The target is a beta/gamma crystallin 'Greek key' domain-containing protein from Actinomycetes.

Target sequence: MIGYSGDNFTGTSWTFDADTPDLRNTGNNDQITSLRVRFNPATYFRITNATNGLALDSGGDVASGSSLKQWTWDGSPNLQWQAEAVGGGYYRLVNRTNGMVADGWGATDDGSPARQAPWNGGTNQQWTITHRGGDRYSLANRTTGLVLDGGGDVGSGSVTKQWTYGSSTNLLWTFTAQ

Starting binder: MKDKEITARTLLNLIFSNPDKEEIEVSLSELGLPESMSVEEKQEYLREKGSDPSFGALDIELIAR

Predicted complex (target, then binder):
């Protein structure tokens, strides 16, 4: 079996299935018909609030249990996150600088801070990413069901909160690959 | 093929909408590419798209059948 792949492209790898026969001598049954797409878990994202435009921010080399912040995007690894599937339809959000994960801390009250901690596998550290239209997603905590909330008129350094899901764009986020 | 453009955002939405799957196969026709495109036209289109750094979150394989 002779497979071939397209050349690796900057930032993306495009390959044929290794089981694909030589297409130069084949009929219509060897047409390219589909893509097989998988998430690259090593990718870092800017995670930006749909209302205030600030990026989810760890704050860098900070203590376990520290509140997550929001910051004007500047390329810093503090503002970059991996979204890694952990099974069951849940993700952990891992910060590029400190390796901690976003953690809901068991908080059930609207307005409670979102926090960060070293990964321990607990459901407070697991999130559902749900498409809500356009390029926007909600991030719901597995334990409490509250979503990450950026708030409206806030500035850099503002705490990222948790809130009951509703129609506000404060509760929606975009993911931009870095 | 301006009206049939595949974007990284479209594919990322598919991934996040199917969180229980390690990978997703989606047909080119569902992505809006005409069935009349030749293999060469599809390859050139997809090669051009793969050079776009916005696809960095995705590992993509082309499937021939």

Every structure and binding outcome here is a computational prediction, not a measurement.

The first candidate has valine in place of Ile63, a binder strand residue that lies against the target's Asp17, Ser34 and Arg36. As a result, predicted affinity is neither gained nor lost, and the starting design remains the incumbent. Valine gives up Asp17 but keeps the backbone hydrogen bonds to target Thr33 and Ser34, which probably matter more than the missing carbon.

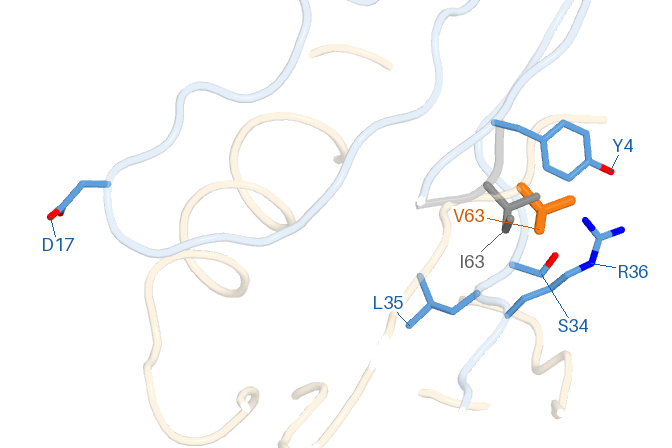
Valine in place of Ile63 near target Asp17, Ser34 and Arg36, with the old side chain gray, the new one orange and the target's residues blue. Each close-up shows one of several predicted models, with close polar atoms joined by dashes; the text follows the consensus of the predictions, so the two can differ.

Next comes serine in place of both Gly56, whose backbone bonds to target Thr12 and Thr43, and Leu62, which contacts target Trp14, Phe16 and Ile32. Once these mutations are made, the binder is expected to grip about as tightly as the incumbent, which stays. Ser56 loses those bonds, while Ser62 keeps its strand pairing and adds a hydrogen bond to the target's Thr15 backbone, perhaps offsetting the lost packing.

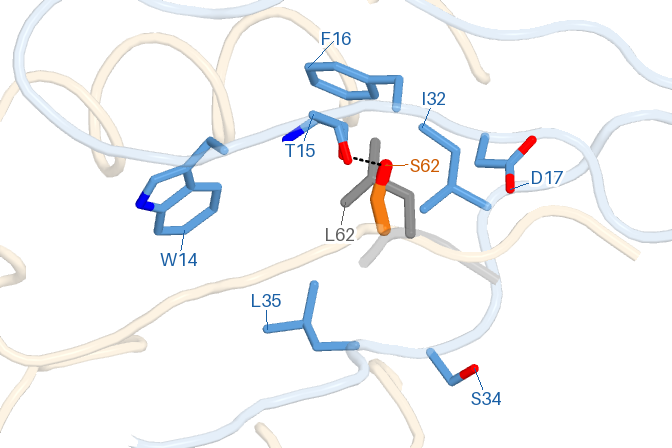
Serine in place of Leu62, with target Trp14, Thr15, Phe16 and Ile32.

Another candidate puts phenylalanine in place of Ile15, which rests on target Val37, Arg38 and Phe39 from the first helix, and alanine in place of Ser51, which grazes target Trp14. The predicted binding call is a loss, so neither is kept. Phe15 retains its neighbors and adds a backbone bond to target Tyr91, while Ala51 loses touch. The ring may be too bulky, but either mutation could be responsible.

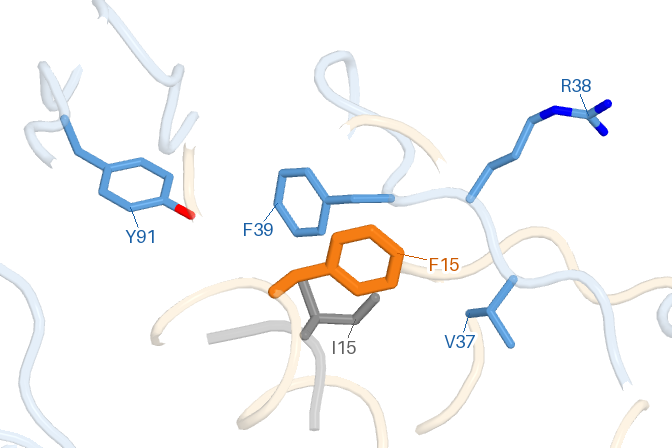
Phenylalanine in place of Ile15, with target Val37, Arg38, Phe39 and Tyr91.

Then we have asparagine in place of Arg9, which meets target Asp135 from the same helix. This candidate is predicted to outperform the incumbent and replaces it. Asn9 still touches Asp135, and the binder's Lys49 and Ile60 pick up target Phe16. A short side chain may let the helix settle better, though the contacts offer no clear explanation.

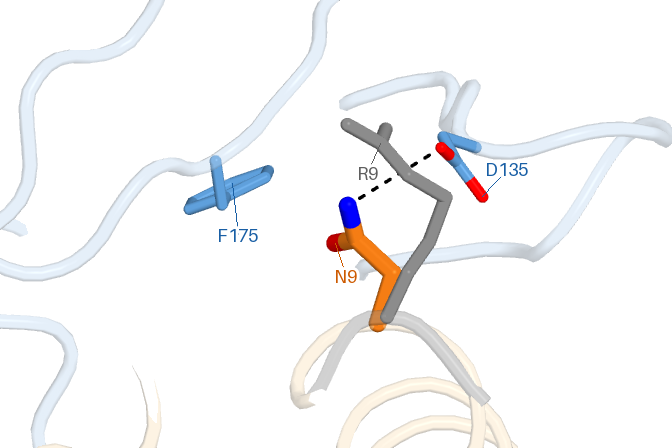
Asparagine in place of Arg9, with target Asp135 and Phe175.

With Asn9 carried forward, the next mutation is phenylalanine in place of Leu12, which sits against target Phe39 and Phe45. Modelled affinity falls as a result, and leucine stays. The ring reaches the same partners, but the binder's Glu23 and Ala64 lose packing elsewhere, suggesting that the extra bulk shifts the fit.

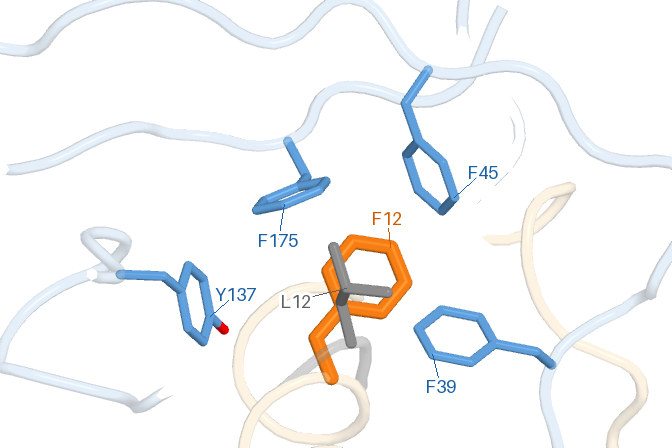
Phenylalanine in place of Leu12, with target Phe39, Phe45, Tyr137 and Phe175.

A broader candidate has valine in place of Leu11, leucine in place of both Glu35 and Val39, and histidine in place of Leu62. Glu35 has no steady partner; on the target, Leu11 touches Leu35 and Val37, Val39 touches Gln31, and Leu62 touches Trp14 and Phe16. With these made, the binder is predicted to grip far more loosely, and all are dropped. Val11 no longer reaches target Leu35, and His62 trades Trp14 for target Ile32 and Leu35. Poorer hydrophobic packing is plausible, but no single mutation can be blamed.

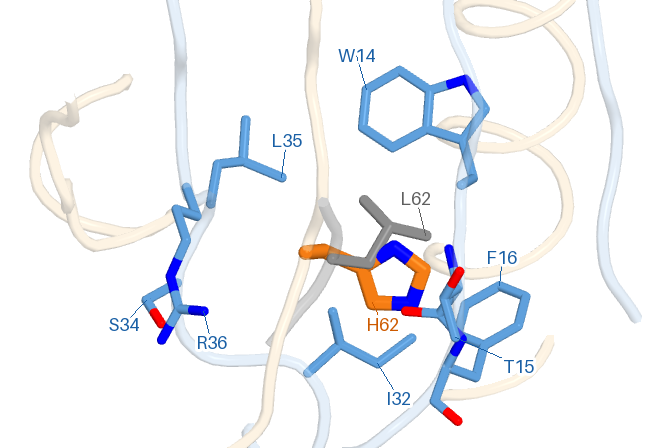
Histidine in place of Leu62 near target Trp14, Phe16, Ile32 and Leu35, with the old binder laid onto the new pose.

Now take phenylalanine in place of Ile6, a loop residue with no steady contact, and glutamate in place of Asn13, which hydrogen-bonds to target His131 and Tyr137. The computed call is no change, and the incumbent stands. Phe6 reaches target Leu35, and Glu13 preserves the bonds, probably because it accepts hydrogen bonds much as asparagine does.

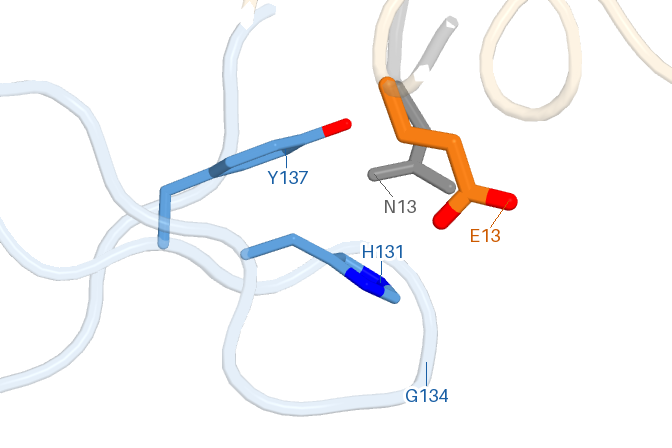
Glutamate in place of Asn13, with target His131, Gly134 and Tyr137.

The following candidate has aspartate in place of Val39, a second-helix residue touching target Gln31. It matches the incumbent in predicted binding and is not adopted. Asp39 bonds to the backbone of target Ile32, but the binder's Lys42 loses its bond to Gln31, so the changes may cancel.

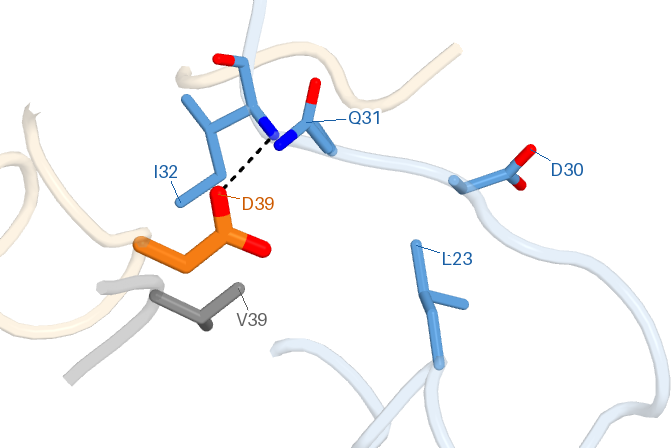
Aspartate in place of Val39, with target Gln31 and Ile32.

Next, phenylalanine in place of Leu58, a strand residue lying on target Val37 and Phe39, accompanies valine in place of Ile63, which here touches target Phe9, Ser13, Ser34 and Arg36. The result is a gain in predicted affinity, and this becomes the incumbent. Phe58 keeps the same partners, Val63 keeps Ser34 and Arg36, and the binder's Leu12 moves from target Phe39 to Phe175. Since Val63 alone was neutral earlier, better filling by the ring is the likelier cause, though Phe58 is never tested alone.

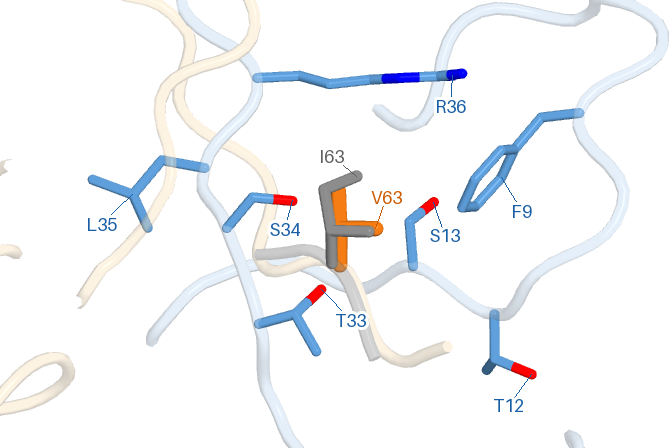
Valine in place of Ile63, with target Phe9, Ser13, Ser34 and Arg36.

On this background, glutamate in place of Asn13 is tried by itself, at the contact with target His131 and Tyr137. The expected grip is about as tight as the incumbent's, so asparagine stays. The contacts are unchanged, suggesting that the site tolerates a negative charge without rewarding it.

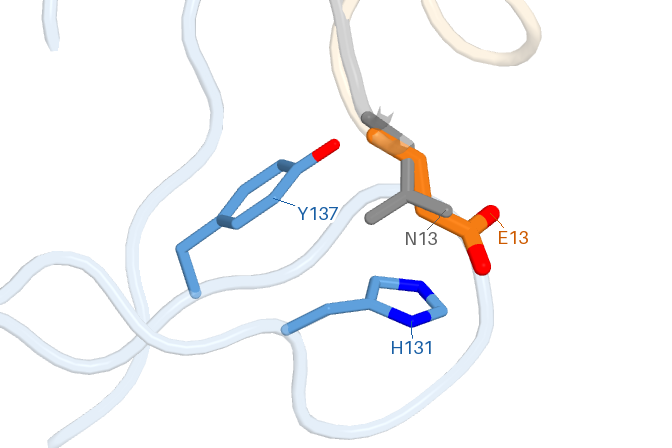
Glutamate in place of Asn13, with target His131 and Tyr137.

The same contact is then probed with arginine in place of Asn13. The predicted call is a large loss, and the mutation is discarded. The binder cannot be placed with confidence, so there are no new contacts to trust. Arginine is long, positive and a hydrogen-bond donor, and may suit target His131 poorly where asparagine and glutamate can both accept a bond.

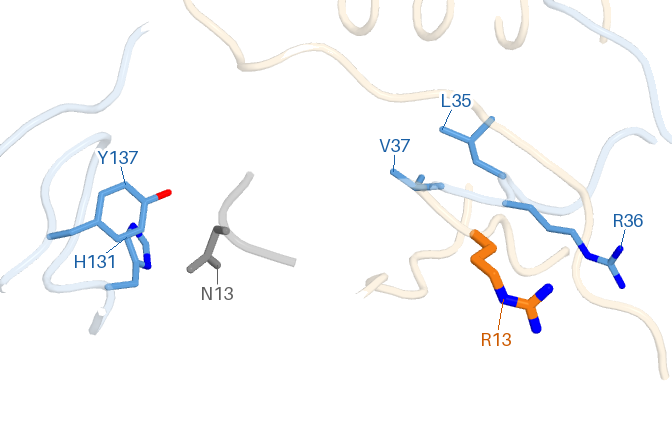
Arginine in place of Asn13 near target His131 and Tyr137, with the variant laid onto the earlier design's pose.

Another set has aspartate in place of Glu22, glycine in place of Ser27, glutamine in place of Asp59 and threonine in place of Glu61. The first two positions only brush the target; the others pair through their backbones with its Arg38 and Arg36, respectively. The set is computed to bind on a par with the incumbent and is left behind. The pairing survives, as one would expect of bonds that need no particular side chain.

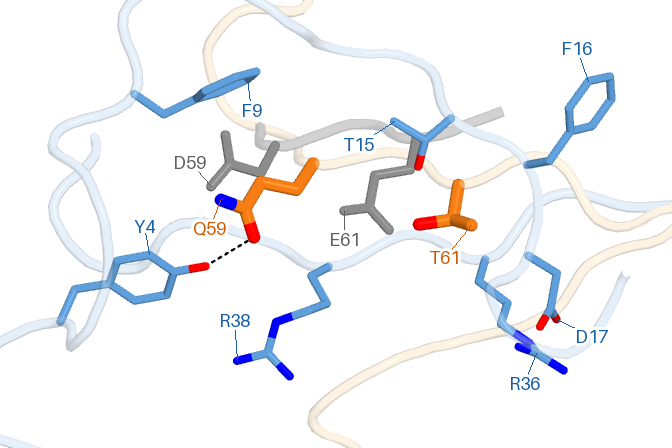
Threonine in place of Glu61 and glutamine in place of Asp59, with target Arg36 and Arg38.

Then come tyrosine in place of Phe16, tryptophan in place of Ile24, and glutamine in place of both Val39 and Leu62. The binder's Phe16 nestles among target Ala83, Tyr91, Ile129, Tyr137 and Phe175, and its Ile24 pairs with target Val37. Val39 and Leu62 both touch target Ile32, with Leu62 also covering Trp14. Predicted affinity drops sharply as a result, and none is kept. Tyr16 loses Ala83 and Phe175, Trp24 adds packing on Val37, and Gln62 loses Trp14. A hydroxyl in a hydrophobic pocket is one suspect; lost packing at 62 is less convincing, since serine was tolerated there.

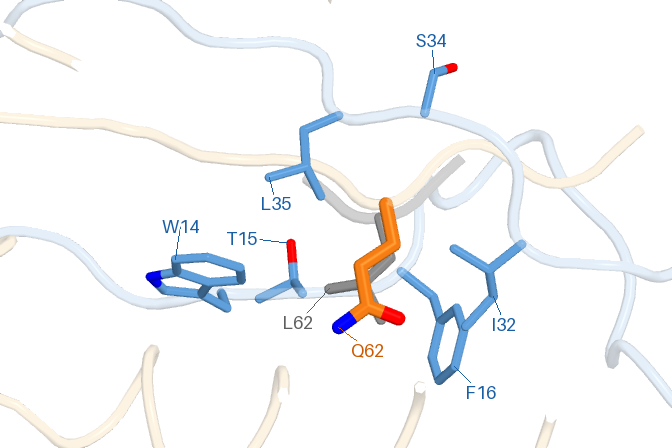
Glutamine in place of Leu62, with target Trp14, Thr15, Phe16 and Ile32.

A further candidate has glutamine in place of Leu31, a loop residue on target Leu35, and serine in place of Phe58, which covers target Val37 and Phe39. With both made, the modelled grip is far looser, and the incumbent holds. Gln31 makes no steady contact, Ser58 only skims the surface, and the binder's Ala57 loses its backbone bond to target Asn40. Stripping away hydrophobic cover probably explains it, though the two effects cannot be separated.

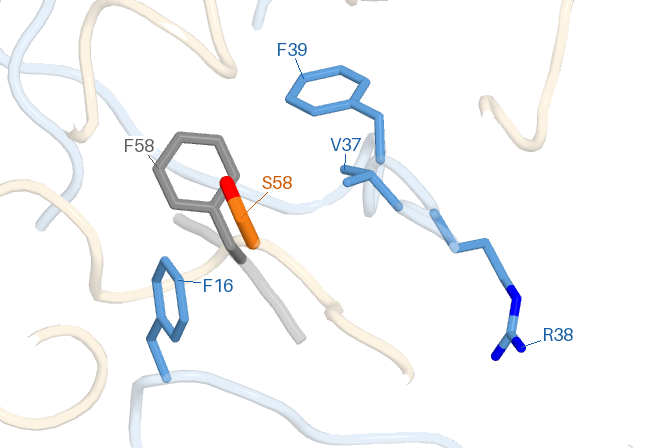
Serine in place of Phe58, with target Val37, Arg38 and Phe39.

Now phenylalanine in place of Ile6, glutamate in place of Asn13 and aspartate in place of Val39 return, joined by isoleucine in place of Leu33. Ile6 and Leu33 have no steady partners, Asn13 bonds to target His131 and Tyr137, and Val39 touches target Leu23, Gln31 and Ile32. The predicted call is a gain, and all are kept. Phe6 grazes target Leu35, Glu13 holds the existing bonds, Asp39 bonds to the Ile32 backbone, and Ile33 stays off the target. The returning mutations were neutral before, and the contacts do not show why this combination helps.

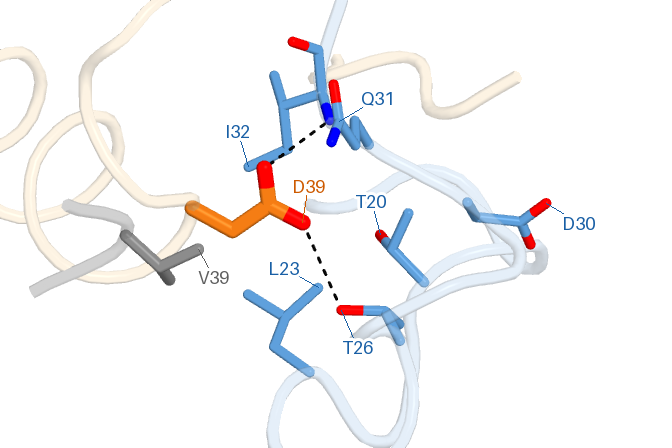
Aspartate in place of Val39, with target Leu23, Gln31 and Ile32.

That candidate is the best overall, with a confidently modelled interface and far better predicted binding than the start. It carries Phe6, Asn9, Glu13, Ile33, Asp39, Phe58 and Val63.

Final binder: MKDKEFTANTLLELIFSNPDKEEIEVSLSELGIPESMSDEEKQEYLREKGSDPSFGAFDIELVAR

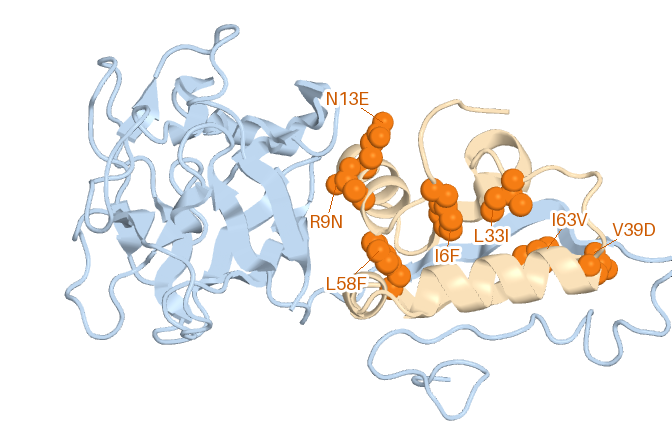
The whole final complex, with the target pale blue, the binder pale orange and side chains that differ from the start as orange spheres.

For this target, the predictions favor a binder whose strands, around positions 24 to 28 and 59 to 65, pair with the target's backbone between Gln31 and Arg38. Side chains at 59, 61 and 63 have some freedom, while the binder's Glu23 and Glu25 supply acidic partners for the target's Arg36 and Arg38. Hydrophobic residues cover the target's Leu35, Val37 and Phe39: leucine at 11 and 31, isoleucine at 15 and phenylalanine at 58. The first helix also offers Leu12 to target Phe45 and Phe175, and Phe16 to the pocket around target Tyr91 and Ile129. Among the polar positions, the models favor asparagine at 9 and asparagine or glutamate at 13, and accept aspartate at 39. They argue against arginine at 13 and phenylalanine at 12 and, less certainly because those mutations came in groups, against a ring at 15, tyrosine at 16, and polar residues at 31 and 58.